Q: An isoleucine on a strand of the target, an RCK N-terminal domain-containing protein, sits against two aromatic rings of a 93-residue minibinder. What surrounds it?

The target sequence: MLIFGHPLINMQKFSHYKNIFIKTNVNCFDYNEQNIKSAKEEKVDFAIYVKNDDEVLLSNALGAKYILIEDENLAKIASKMAEFYMFDSKILFLLDNLENNLKKAYELSVDGVCLKSHIRQS

The starting binder: SDLDPDAIYPVPVVIVTLDGDNVTVRVENLNPGVVIILRPEARIDGDEVVIPARVENIDIRVKVRLILPDGREEEWSFLLEAGVDYVARVPIN

In silico complex, binder last:
Amino acid sequence: MLIFGHPLINMQKFSHYKNIFIKTNVNCFDYNEQNIKSAKEEKVDFAIYVKNDDEVLLSNALGAKYILIEDENLAKIASKMAEFYMFDSKILFLLDNLENNLKKAYELSVDGVCLKSHIRQS
Amino acid sequence: SDLDPDAIYPVPVVIVTLDGDNVTVRVENLNPGVVIILRPEARIDGDEVVIPARVENIDIRVKVRLILPDGREEEWSFLLEAGVDYVARVPIN
């Protein structure tokens, strides 16, 4: 299980993209094909906040490093897609806190969790 | 850094001027001893100006001011951390 946001677990930094990419970070944004194209052109790692099944499938096909999911039902579906289609993208379930929530991530069969506070606002 | 902690420094402004297909870049209010790298690749890409940026020696807030051919000005503010490579993409409208 990948865990982003634990102070003793050294993971790549995440930042929300609005107008500026951070080349060493995972750059996070809502599904937007112009932003995906720009991230690929600049050769930066990116993660996508997905809202539906099509965005999960397209995010993986377009080369997102991580797929960020807040909705439990979508996370369960995305985990099944990721297993069936052998995604290169990792499915991360978004959490407000780690306490008593890691079992939920295991039950959803996601690749990991990401604290919302791990994603730096710009 | 050469910055005096007791002094008040104006915020550096990266001024990007569009004149047809030409993009010119200059910096105002560059603080003493601060090194900002804005090259080589400030360019127009579709409806955006792409500005690579890095500051070498201190975390600093900068403004980007875009001057359009019609004389309109647009401005954004970014916090740049020392030693981190950034790429700003600012809309032309």

A: Every structure and binding outcome here is a computational prediction, not a measurement. That isoleucine, target I20, meets binder F78, Y86 and A88. The binder's eighth strand and the loop before it pair with the target backbone, with D85, V87 and R89 hydrogen-bonding to target K23, F21 and N19, respectively. Nearby, binder R43 and R89 face an acidic target helix.

Q: Is the binder mutant P91L expected to keep, gain or lose binding?

A: It is likely to lose binding. P91, on strand 8, only grazes target N19, and the leucine mutant has no reliable placement on the target. Proline's rigid ring may help shape this end of the strand.

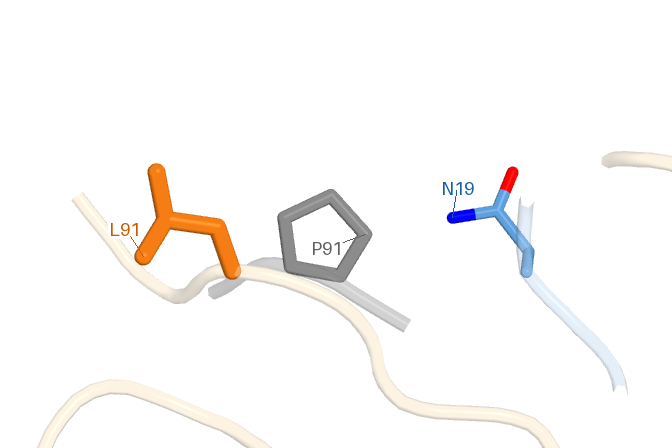
P91L is overlaid on the earlier pose near target N19, with the old side chain gray, the new one orange and target residues blue. Here and below, any dashes link polar atoms that lie close in one sampled model; a bond that most other predictions lack is treated as absent in the text.

Q: By your best estimate, does R43L strengthen, weaken or preserve binding?

A: It roughly preserves it, by this estimate. R43, on strand 4, forms salt bridges with target E41 and E42, while leucine makes no lasting contact, so those bridges seem dispensable here. The parent sequence, meaning the best design so far, changes only with a gain, so R43 stays.

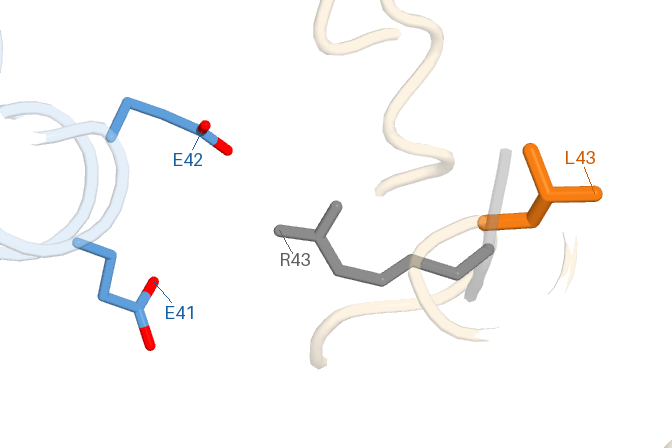
R43L is shown with target E41 and E42.

Q: R43Y/R89N: keep or toss, binding-wise?

A: Toss; predicted binding worsens, and the pose becomes uncertain. Both arginines facing the acidic helix are gone. Besides pairing with target E42, R89 rests against F21 and hydrogen-bonds to S38, a reach that short, neutral asparagine probably lacks. Its share of the loss is not isolated, though.

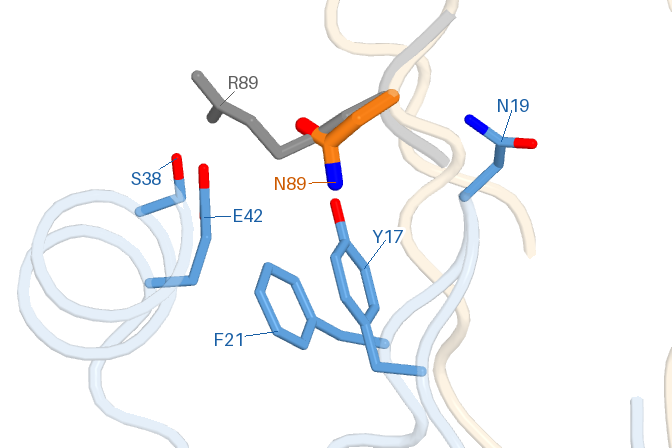
R89N is overlaid on the earlier pose with target Y17, N19, F21, S38 and E42.

Q: Should V87L/A88M keep, gain or lose binding?

A: It is likely to lose a great deal, with no dependable pose. On strand 8, V87 lies against target K23 and E42, and A88 against I20. Larger side chains may crowd the paired strands, and leucine favors strand geometry less than valine does.

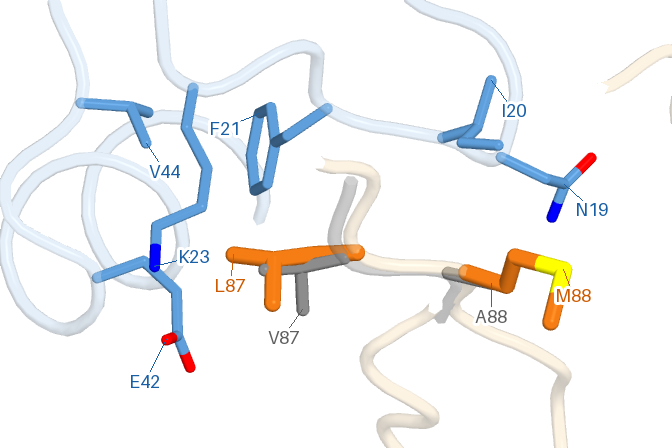
V87L/A88M is shown with target N19, I20, F21, K23, E42 and V44.

Q: Does S1N/L30E strengthen, weaken or preserve binding?

A: It strengthens it, by this estimate, and both substitutions enter the parent sequence. Neither loop position makes steady contact with the target before or after, so the contacts do not explain the gain.

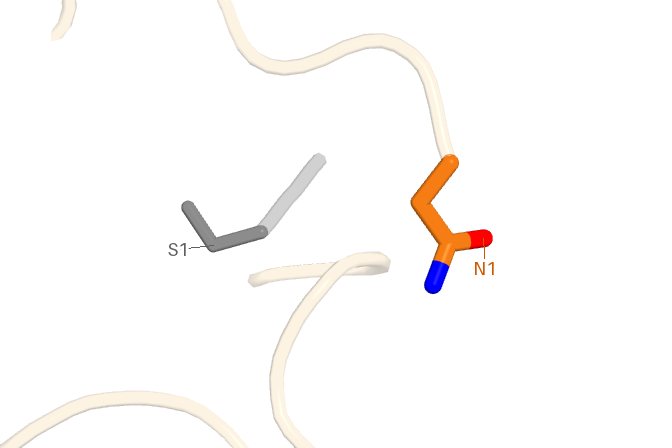
S1N is shown with the old binder overlaid on the new pose and no target residue close enough to draw.

Q: E74K: keep or toss?

A: Keep; predicted binding improves greatly, and K74 joins the parent sequence. Neither side chain at this strand 7 position engages the target, and a salt bridge that the parent sequence makes between binder R89 and target E41 disappears. Reversing a charge on this acidic binder might ease repulsion within it or toward the target, but that is only an inference.

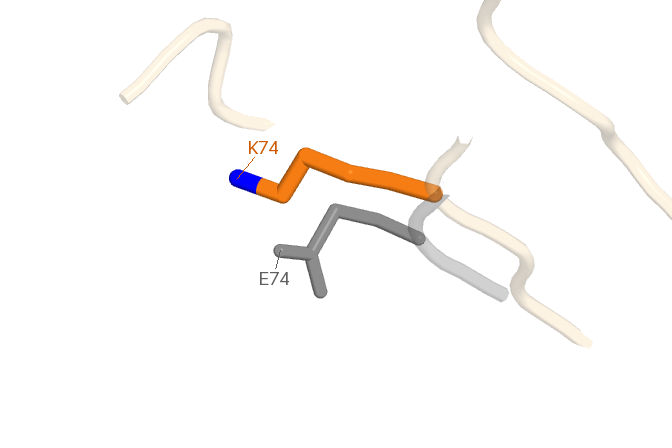
E74K is shown with no target residue in drawing range.

Q: Is E30L/E73V expected to keep, gain or lose binding?

A: It is likely to lose heavily. The mutant restores the loop leucine at 30 and removes a charge from strand 7. Both positions stay clear of the target, so the contacts offer no reason.

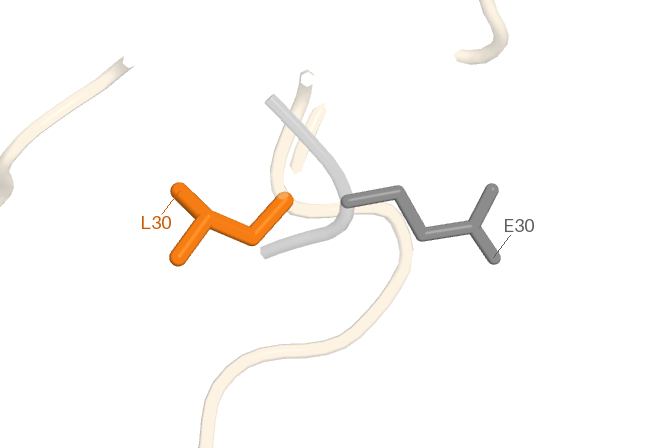
E30L is shown with no target residue nearby.

Q: What is your estimate for D45N/W76L: stronger, weaker or preserved?

A: Much weaker, by this estimate. On strand 4, N45 replaces a like-charge encounter with target E41 by a hydrogen bond, while position 76, on strand 7, still brushes target N19. Binder R89 takes over from R43 in pairing with target E41 and loses a hydrogen bond to N19. Removing the bulky tryptophan may unsettle the sheet, but either substitution could be responsible.

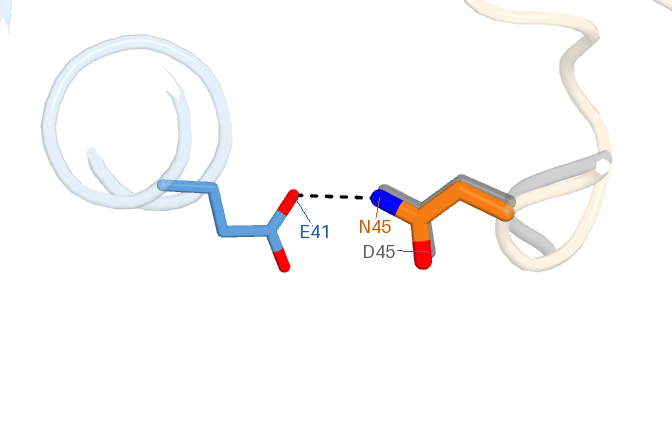
D45N is shown with target E41.

Q: D85Q/P91V: keep or toss?

A: Toss; modelled binding worsens sharply. Loop residue 85 keeps its backbone hydrogen bond and packing with target K23. V91 loses proline's light touch on target N19, and binder R89 loses a hydrogen bond to that same residue. Together with P91L, this suggests that the proline matters, without clearing D85Q.

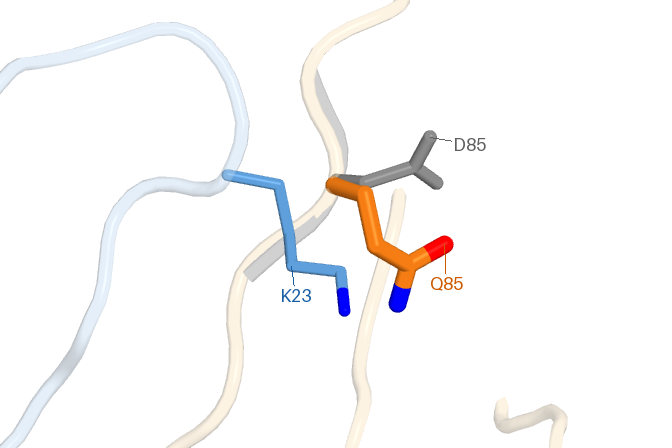
D85Q is shown with target K23.

Q: Would V23P/A53L in the binder keep, gain or lose binding?

A: It is likely to gain binding, and both substitutions pass into the parent sequence. On strand 5, L53 just reaches target I20, which alanine does not, while loop position 23 remains out of contact. A salt bridge also appears between binder E81 and target K13. Leucine may extend the hydrophobic patch and proline may stiffen its loop, but their effects cannot be separated.

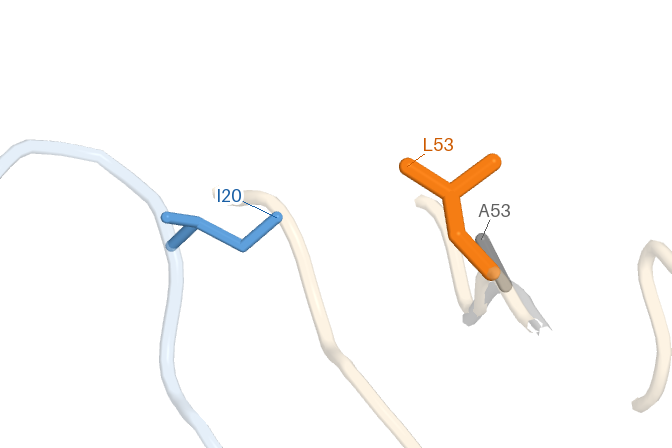
A53L is shown with target I20.

Q: Does V90L strengthen, weaken or preserve binding?

A: It preserves it, by this estimate, and the parent sequence retains V90. Either side chain on strand 8 only skims target N19, so the extra carbon seems to add little.

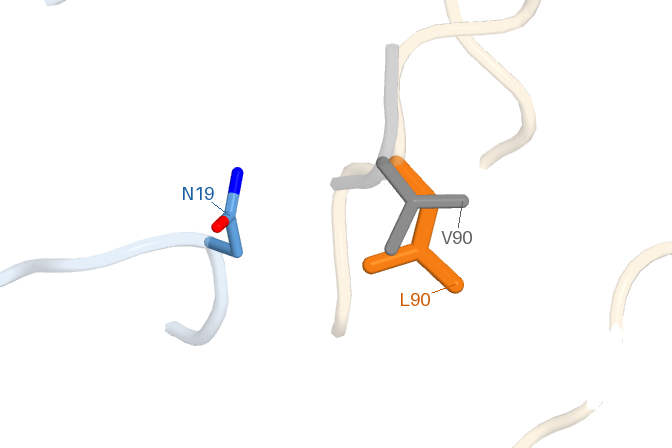
V90L is shown with target N19.

Q: F78L/A88L: keep or toss?

A: Toss; predicted binding is far worse. F78, on strand 7, covers target N19 and I20, whereas L78 meets only I20. L88 reaches both, where alanine meets I20 alone. The same target residues are covered, so shape may be the issue, with a flat ring and a small alanine fitting better than two leucines.

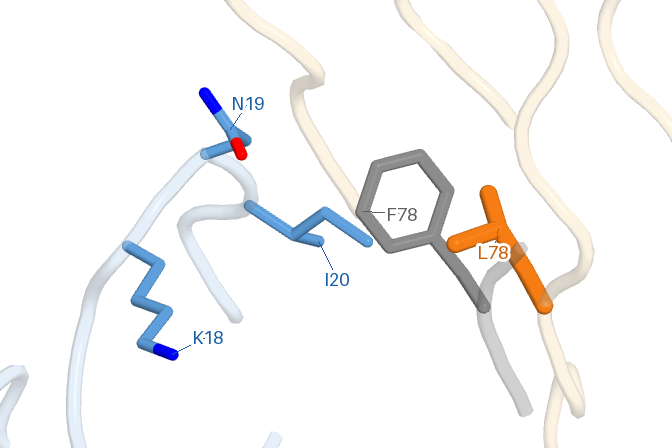
F78L is shown with target K18, N19 and I20.

Q: Is E73V alone expected to keep, gain or lose binding?

A: It is likely to keep it, leaving the parent sequence unchanged. Position 73 stays off the target, and the bridge from binder E81 to target K13 goes without evident cost. This points to E30L as the cause of the earlier E30L/E73V loss, although the parent sequence differs between the two comparisons.

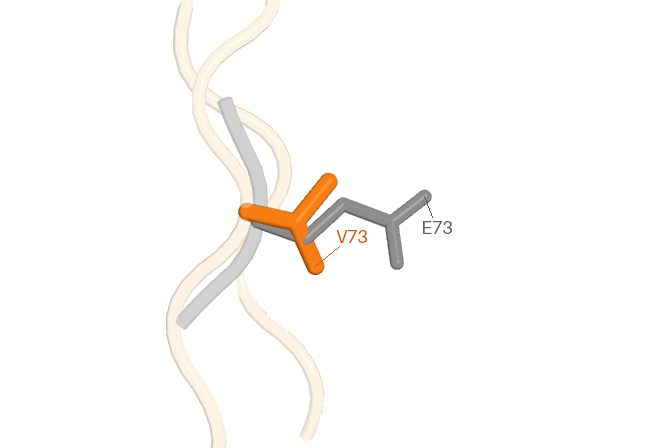
E73V is shown with no target residue close enough to draw.

Q: What about D85R/V87L: stronger, weaker or preserved?

A: Far weaker, by this estimate. Both positions hold their backbone hydrogen bonds and packing, but binder D45 now lies near the like-charged target E42, and binder E81 loses its bridge to target K13. Arginine beside target K23 may be repelled, and V87L appears in another losing pair, so both are suspect.

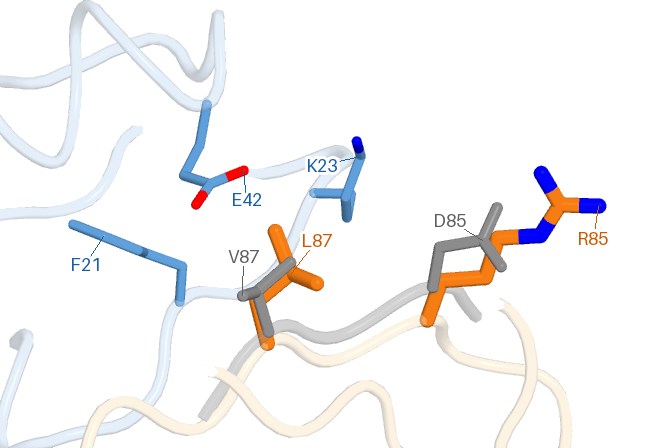
D85R/V87L is shown with target F21, K23 and E42.

Q: P40V/L53A: keep or toss?

A: Toss; computed binding falls steeply. Loop position 40 has no lasting target contact either way, and A53 gives up the light touch on target I20. Binder F78 loses its packing against target N19, R89 loses its backbone pairing there, and binder E48 approaches the like-charged target E41. New packing of V87 on target F21 and R89 on target E42 apparently does not compensate for the shift.

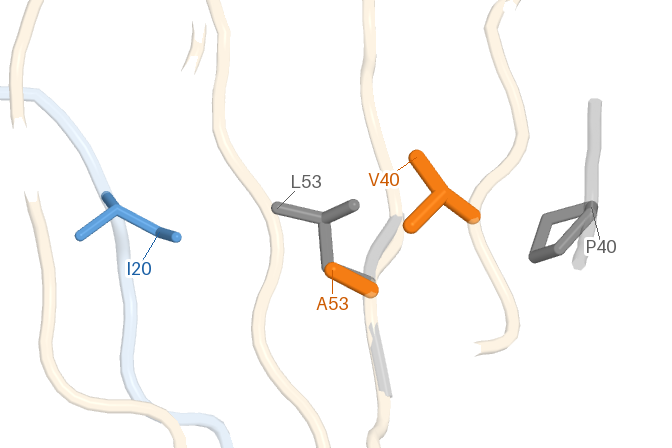
P40V/L53A is shown with target I20.

Q: Should L80K/V87I keep, gain or lose binding?

A: It is likely to lose a great deal, and no trustworthy pose emerges. L80, on strand 7, sits at the fringe of target I20, where a charge may be unwelcome. Isoleucine retains valine's branching but adds bulk where the backbone pairs with target F21. Either could contribute.

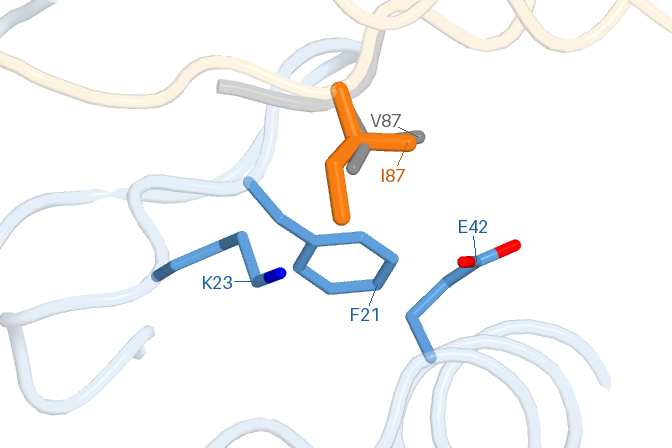
V87I is shown with target F21, K23 and E42.

Q: Does D45G strengthen, weaken or preserve binding?

A: It preserves it, by this estimate, so D45 stays. Glycine removes the negative charge beside target E41, and the bridge from binder E81 to target K13 also goes. The apparent repulsion at 45 seems to cost little.

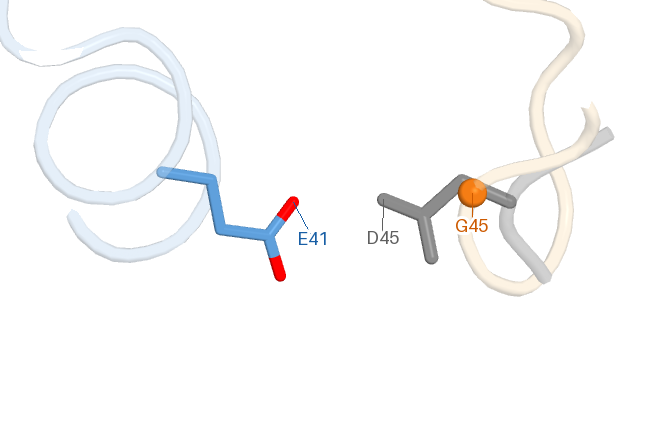
D45G is shown with target E41.

Q: Which design comes out best overall?

A: The one carrying S1N/V23P/L30E/A53L/E74K, which is predicted to bind far better than the start and has a confidently modelled interface.

Its sequence is: NDLDPDAIYPVPVVIVTLDGDNPTVRVENENPGVVIILRPEARIDGDEVVIPLRVENIDIRVKVRLILPDGREKEWSFLLEAGVDYVARVPIN

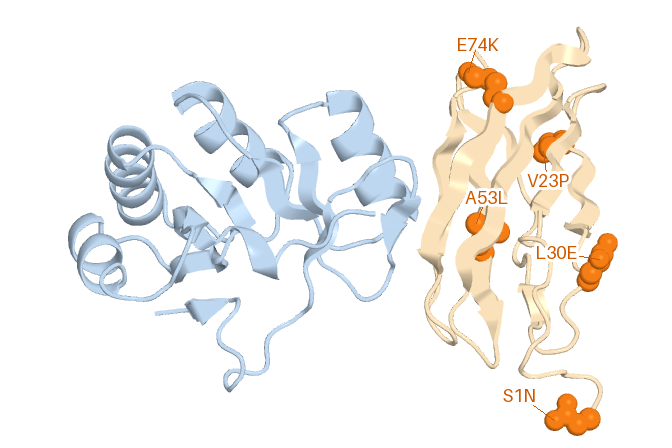
The whole final complex is shown with the target pale blue, the binder pale orange and the side chains that differ from the start as orange spheres.

Q: What does this target want from a binder?

A: The predictions favor an edge that pairs, through the backbone of binder positions 85, 87 and 89, with target K23, F21 and N19. Around target I20 they favor aromatic F78 and Y86 with a small A88, fringed by hydrophobic L53 and L80, while binder W76 and F78 rest against target N19. The long, positive R89 spans target F21, S38 and E42. Most of these preferences come from the modelled contacts and paired substitutions, so individual needs remain inferred.

Away from the interface, the predictions favor lysine over glutamate at binder position 74, the only gain traced to a single substitution, and probably glutamate at 30. They are tolerant of R43L, D45G, E73V and V90L, and the salt bridges of binder R43 and E81 appear optional. They argue against replacing P91 and, less separably, against enlarging V87 or A88, shrinking W76, F78 or L53, putting a charge at 80, or removing both arginines that face the target's acidic helix.